Engineer: The target is the NTP pyrophosphohydrolase MazG putative catalytic core domain-containing protein from Bacteroidota.

Target sequence: MKKKRTYQEDVEKLFKAIDISIESYKTYPPKDWTQDIVKMVTSNLEKDKLSIINAEPKFRTLASLKYDIEAVFTYFQEATGETVEYFWKKIDEAGLDFKRENKLEKILDRGKIRGRIEYEYVTDMIIVAEQVGMTSKEETKRLSDMLGNYEARKRK

Starting minibinder: LRELRLILYRRMQIGLQRVVDNYLSSQRNGGEVSEEEARAMLREVIDRYEANVAVDSAAEAQQ

This is the structural model for those sequences.
């Protein structure tokens, strides 16, 4: 009897994405990253592969693997620049079915900040997102209004 | 910079959530993950974050 195909298939896809992420950071280091920082980030990604390979059976679940996927993709979902564009180009070329999403776009589409985690995320990202072109001036104002609305609800 | 701190912070947040979810799931399925094991795993996630932040701080201090 073969192993669960879905878990093992997702691990194989994730490993390809990890390799692409490592290549992306090395080929187009993000602005202001030193070589020590690139080495730290890529070394942590290599350790992630080993951690998945060596996971105890109780941790070999699709639910746990979802967190590994999120951790690898967070930068590429939320940032911009040559590193990110190279990454998504390579993902597409490899035929991987990972999708690029924009977390700020999801919050803007919903029109409301749900809780403290999203509040902190928007607070951290609102200035940078406009500076790098992830949000328009109008979208930035909408996010600012949403932050204020959340703060008003919290005080009541 | 901000992008590096975004990566490091988000990875810590995700790692903490994974440990919590694994612990809660284990409690439903017979307790394979003890509270002590979960606490040790949380500490490991935090220690890894702090070590990574220290690399950035050390580079900054040498300027």

Analyst: All structures and outcomes here are a model's predictions, plausible but untested by experiment.

Engineer: The first round makes the substitution R48H in the binder. What happens?

Analyst: R48, on helix 2, forms a salt bridge with target D48 and hydrogen-bonds to the backbone of target N44. Predicted affinity holds steady, so the start remains our reference, the best design so far. Histidine still bonds to N44, suggesting the bridge is dispensable.

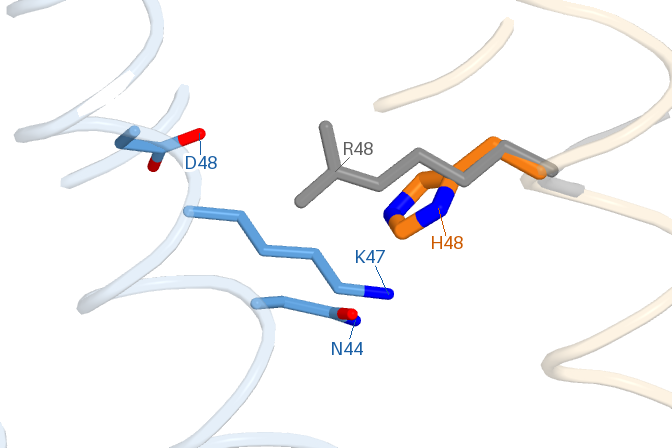
R48H beside target N44, K47 and D48, with the old side chain gray, the new one orange and target residues blue. Each close-up shows one of several predicted models, with close polar atoms joined by dashes; a bond that most other predictions lack is treated as absent in the text.

Engineer: What about N22Y, on helix 1?

Analyst: N22 rests against target F59. Predicted binding is essentially unchanged. Tyrosine keeps that contact and hydrogen-bonds to target S64, but binder R48 loses its salt bridge, and the new contacts bring no evident advantage.

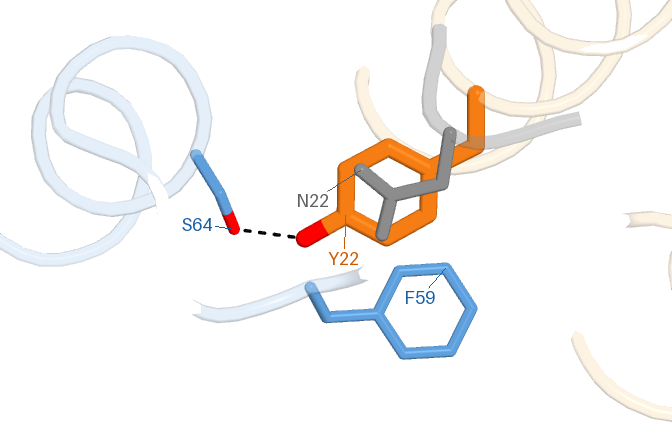
N22Y with target F59 and S64.

Engineer: And L8S together with R10D?

Analyst: L8 touches target M40, while R10 meets target T74 and pairs with E78, near K103. Predicted affinity falls sharply, and no reliable pose emerges. Losing a hydrophobic contact or placing an acid near E78 could each be responsible.

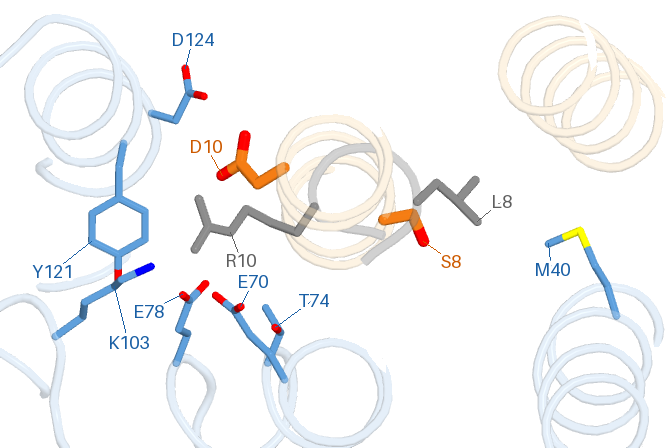
L8S and R10D laid onto the earlier pose, near target M40, T74, E78 and K103.

Engineer: How do R10K and I14K fare?

Analyst: R10 pairs with target E78, and I14 nestles against target Y67, E70 and A71. Together the substitutions are predicted to weaken binding. The binder's placement is uncertain; burying a charge at position 14 may be costly, but neither substitution is isolated.

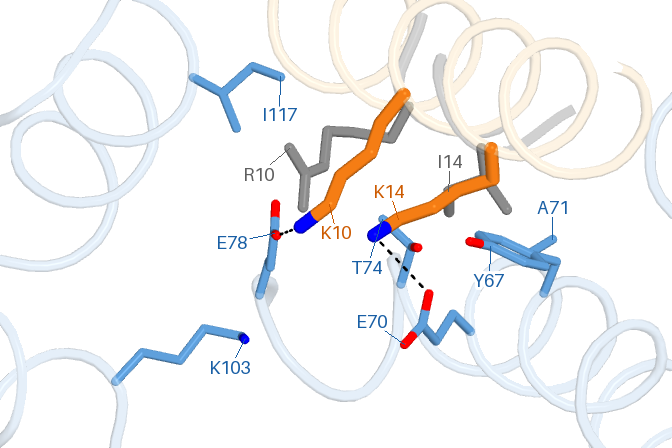
R10K and I14K among target Y67, E70, A71 and E78.

Engineer: What does R18D with N52Y do?

Analyst: R18 lies against target Y67 and bridges to D68; N52 touches target M40 and hydrogen-bonds to N44. Predicted affinity falls. Without a dependable pose, I can only suggest repulsion from D68 or too much bulk at position 52.

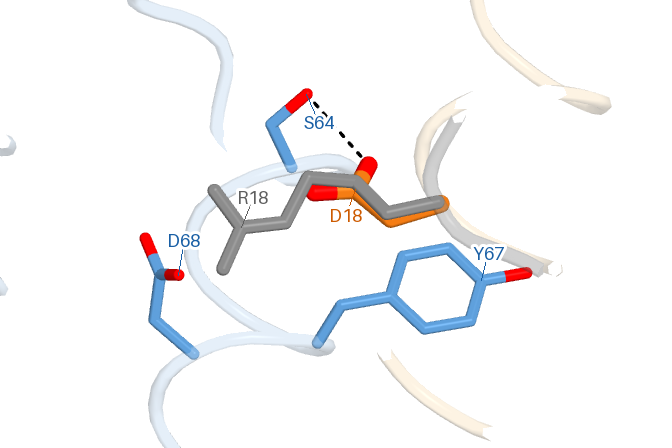
R18D beside target S64, Y67 and D68.

Engineer: What about L6R?

Analyst: L6, on helix 1, has no consistent contact with the target. The substitution is predicted to boost binding greatly, and this becomes the reference. Arginine forms salt bridges with target E78 and D124, hydrogen-bonds to the E78 backbone, and lies against E120 and Y121. Its long, positive side chain appears to suit an acidic patch that leucine leaves unused. Nearby, binder R2 gains a bridge to target D124, and binder I7 and Y9 reach target T74 and I117, respectively.

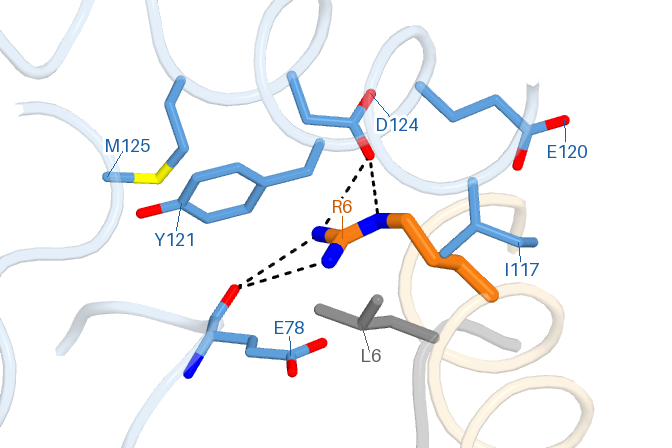
L6R among target E78, E120, Y121 and D124.

Engineer: With R6 carried forward, what do R18K and R48Q do?

Analyst: Here R18 hydrogen-bonds to target S64 besides meeting Y67 and D68, and R48 touches target N44 and bridges to D48. Predicted affinity rises, making this the new reference. K18 keeps the Y67 contact and D68 bridge, while Q48 only grazes target N44 and K47. Binder L1 moves from target D32 to E120, and binder R11 reaches target T74. Both substituted positions lose interactions, so the contacts don't readily explain the gain, and neither earns the credit alone.

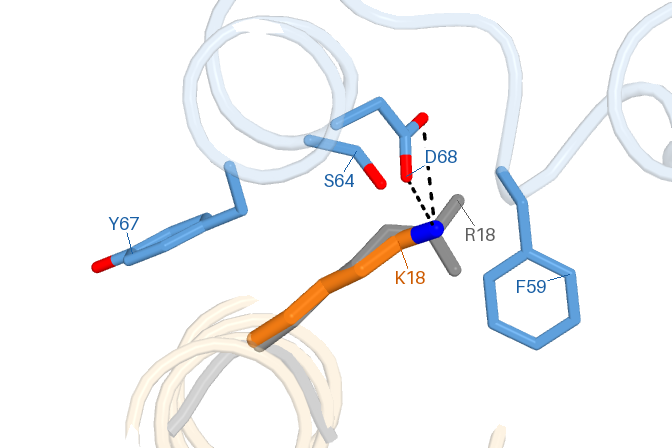
R18K with target F59, S64, Y67 and D68.

Engineer: The reference now carries R6, K18 and Q48. How does D21L compare?

Analyst: D21 sits against target Y67 and hydrogen-bonds to it. The substitution is predicted to diminish binding. Leucine still touches the tyrosine but cannot accept a hydrogen bond, which probably accounts for the loss.

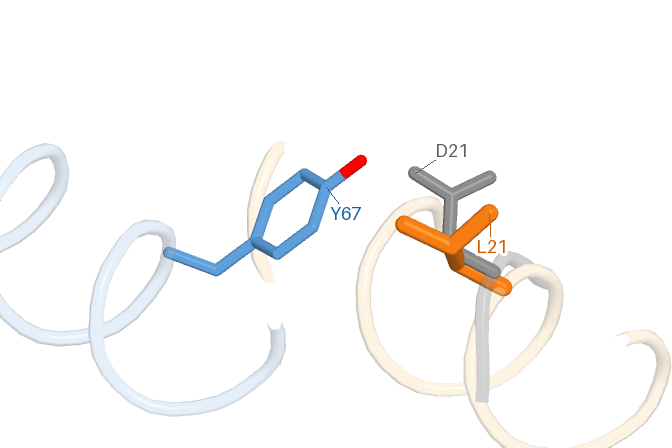
D21L beside target Y67.

Engineer: And K18Q with N52S?

Analyst: K18 meets target Y67 and D68; N52 meets target M40 and N44. Predicted affinity stays level, and the reference stands. Q18 hydrogen-bonds to target S64 and D68, perhaps compensating for the lost salt bridge. S52 keeps the M40 contact without the N44 bond, which seems optional.

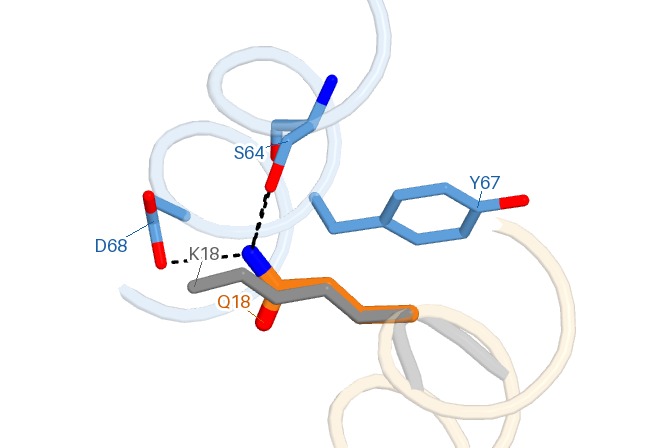
K18Q near target S64, Y67 and D68.

Engineer: What comes of I14Y plus M41L?

Analyst: I14 fits against target Y67, E70 and A71, and M41, on helix 2, touches target F59. This pair is predicted to weaken binding severely. Y14 loses Y67, L41 retains F59, and binder R6 loses its bond to the target E78 backbone. The larger ring may displace helix 1, though branched leucine could also fit poorly.

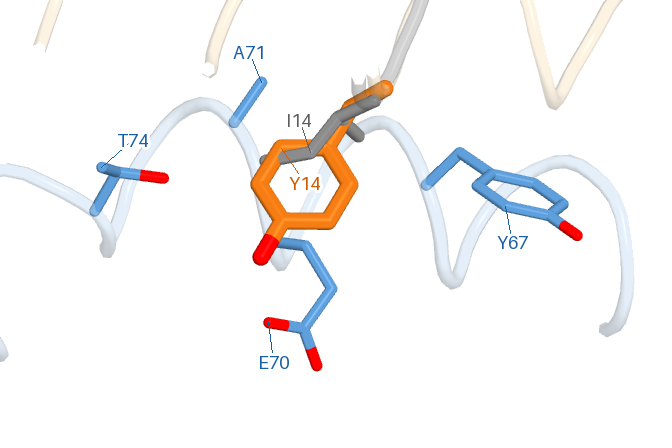
I14Y among target Y67, E70, A71 and T74.

Engineer: What does K18Q do alone?

Analyst: K18 leans on target Y67 and pairs with D68. There is no appreciable change in predicted affinity, so lysine stays. Glutamine keeps Y67 and again bonds to target S64 and D68, suggesting that neutral hydrogen bonding can replace the charge here.

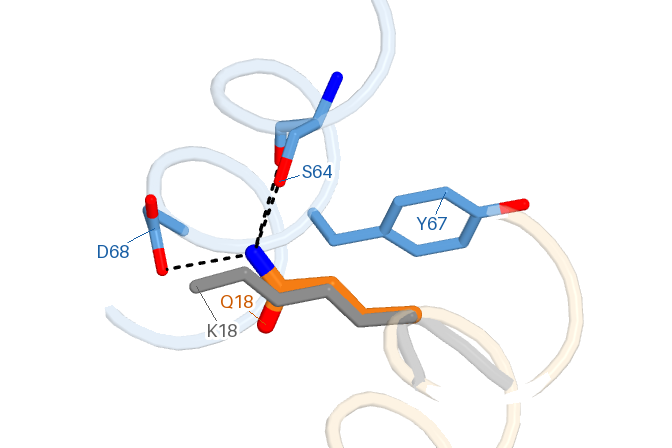
K18Q with target S64, Y67 and D68.

Engineer: How about Y9R and D56V?

Analyst: Y9 contacts target I117, while D56 just brushes target I37. Predicted binding remains about the same, and neither substitution is kept. R9 trades hydrophobic contact for a salt bridge with target E120, possibly an even exchange. V56 merely skims target M40.

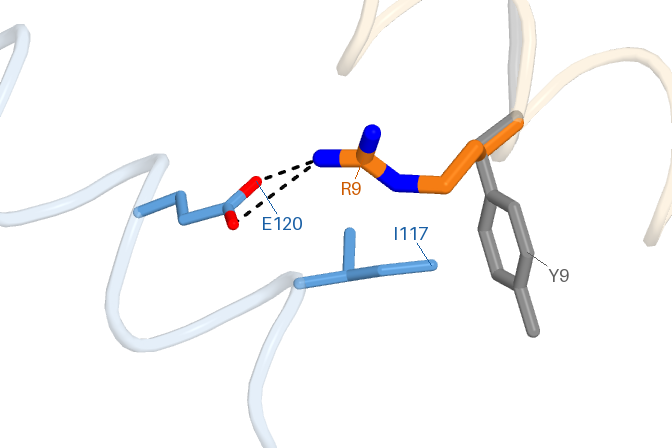
Y9R beside target I117 and E120.

Engineer: This round combines R10N and N52L. What follows?

Analyst: R10 now bridges to target E70 and E78 and touches I117; N52 meets target M40 and N44. Predicted affinity falls. N10 touches target T74 and hydrogen-bonds to E78, while L52 keeps only M40. Since the serine variant tolerates losing the N44 bond, the missing salt bridges are the likelier cause, although leucine may contribute.

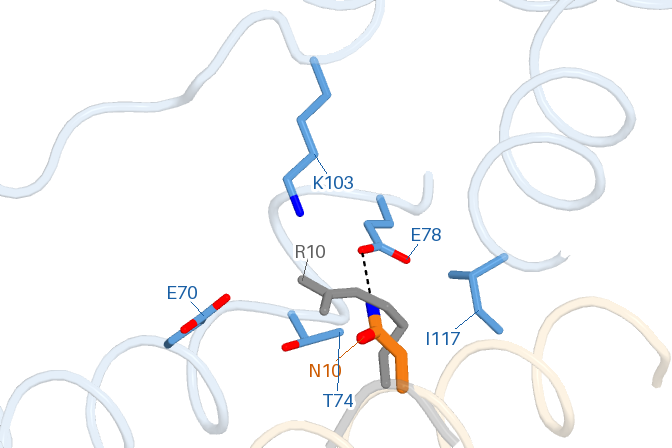
R10N among target E70, T74, E78 and I117.

Engineer: And I7K with N52V?

Analyst: I7 lies against target T74, Y75 and E78, and N52 against target M40 and N44. A steep fall in affinity is predicted, with no trustworthy pose. Lysine may be ill suited to snug packing beside Y75, but its effect can't be separated from valine's.

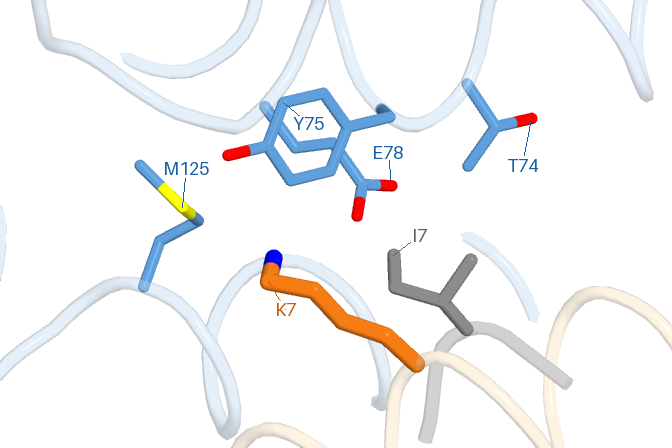
I7K near target T74, Y75, E78 and M125.

Engineer: What happens with E37V?

Analyst: E37, on helix 2, forms a salt bridge with target K58 despite sitting near the acidic target E56. The substitution is predicted to diminish binding greatly. Valine finds no lasting contact, and the backbone of binder E32 also loses its hydrogen bond to K58. The glutamate may hold that lysine in place for the binder's loop.

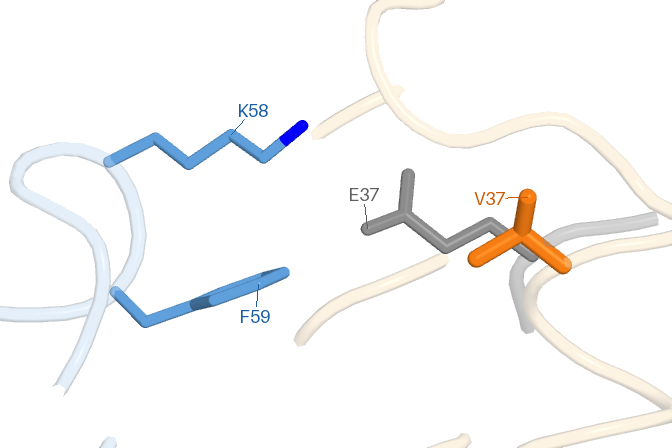
E37V beside target K58 and F59.

Engineer: What about M41L paired with N52Y?

Analyst: M41 touches target F59, and N52 meets target M40 and N44. Predicted affinity falls a long way. L41 stays on F59, but Y52 leaves both partners and only grazes target R116, suggesting it is too bulky for the site. Each substitution also appears in another unfavorable pair, never alone, so either could matter.

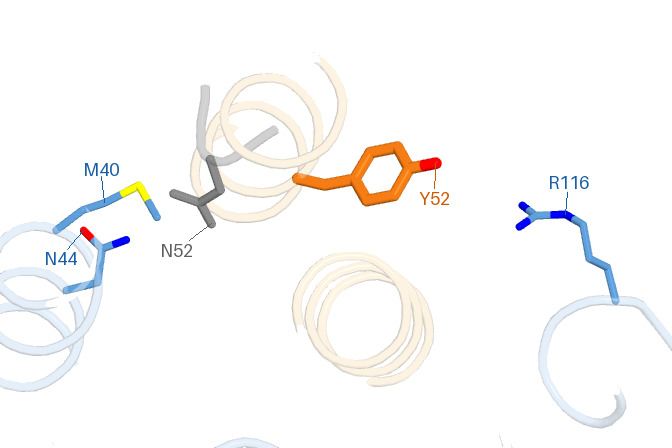
N52Y with target M40, N44 and R116.

Engineer: How do L4F and R11D compare with the reference?

Analyst: L4 contacts target W33 and I37; R11 touches target T74 and hydrogen-bonds to the A71 backbone. The two substitutions are predicted to weaken binding. F4 adds target M40 and V41, while D11 bonds to T74 instead of A71. Losing arginine's reach and charge may outweigh the extra packing, though phenylalanine's own effect is unknown.

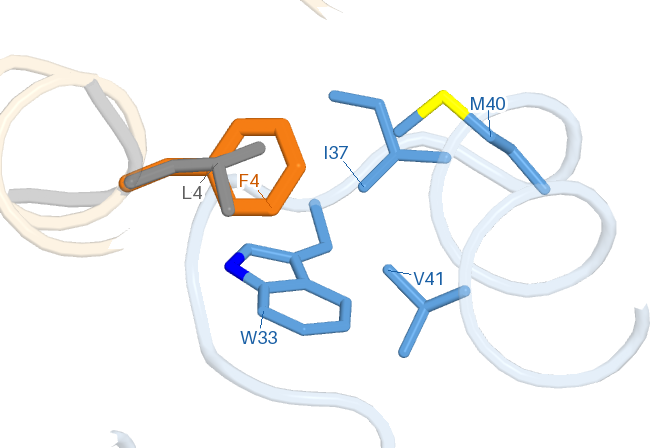
L4F among target W33, I37, M40 and V41.

Engineer: What does K18Q do alongside M41Q?

Analyst: K18 rests on target Y67 and bridges to D68, while M41 lies against target F59. Predicted affinity hardly moves, and the reference is unchanged. Q18 once more hydrogen-bonds to target S64 and D68, Q41 stays against F59, and binder R6 gains a salt bridge with target E78. Glutamine resembles methionine in length and flexibility, which may let it fill the same space.

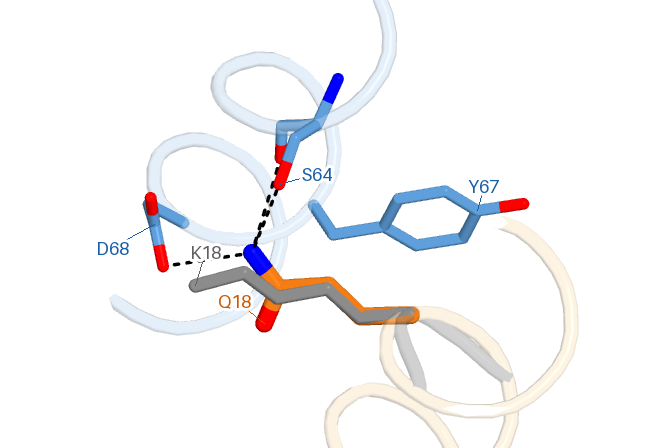
K18Q beside target S64, Y67 and D68.

Engineer: And R2L?

Analyst: R2, just ahead of helix 1, makes only glancing contact with target D32 and I37. Predicted affinity falls. Leucine settles against target E78 and M125, while binder R6 loses its E78 backbone bond and its contact with target E120. The new packing may disturb a more valuable neighbor.

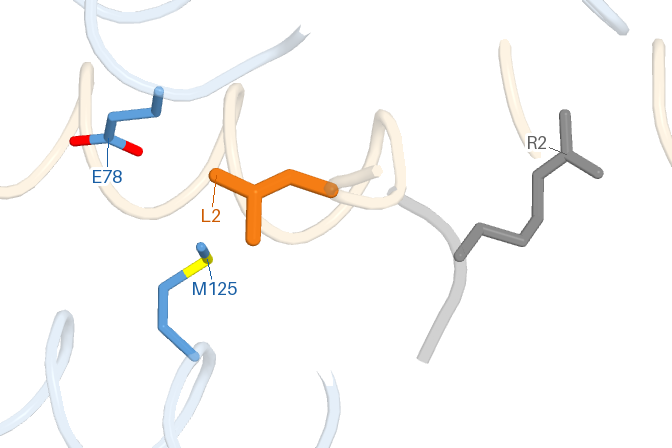
R2L near target E78 and M125, with the old binder laid onto the new pose.

Engineer: Which design ranks highest overall?

Analyst: The one carrying L6R, R18K and R48Q, which together are predicted to strengthen binding greatly over the start.

Its sequence: LRELRRILYRRMQIGLQKVVDNYLSSQRNGGEVSEEEARAMLREVIDQYEANVAVDSAAEAQQ

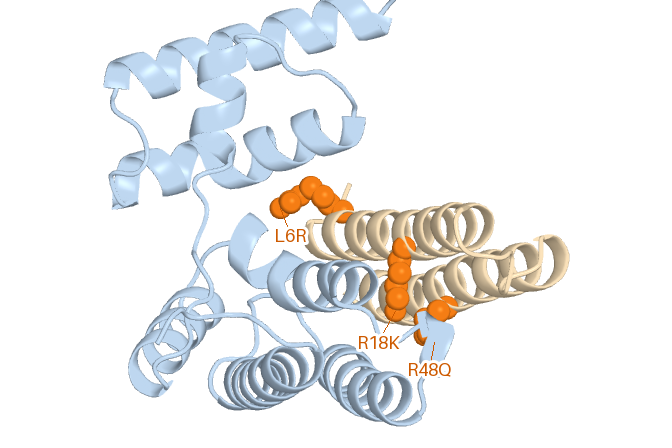
The whole final complex, with the target pale blue, the binder pale orange and side chains that differ from the start as orange spheres.

Engineer: What does this target want from a binder?

Analyst: Most clearly, the predictions favor arginine at binder position 6, reaching the acidic patch around target E78 and D124. Single substitutions also support glutamate at 37 for target K58, and a hydrogen-bonding aspartate at 21 for target Y67. Position 18 accepts lysine or glutamine facing target D68.

Paired substitutions, which are less conclusive, favor arginines at 10 and 11, isoleucine at 7 against target Y75, isoleucine at 14 against target Y67 and A71, and methionine or glutamine at 41 against target F59. Positions 9, 22, 48 and 56 appear more forgiving.

The predictions argue against leucine at 2 and against swapping the acids at 21 and 37 for hydrophobic residues. More tentatively, they disfavor acids at 10, 11 and 18, lysine at 7 or 14, leucine at 41, and tyrosine at 14 or 52.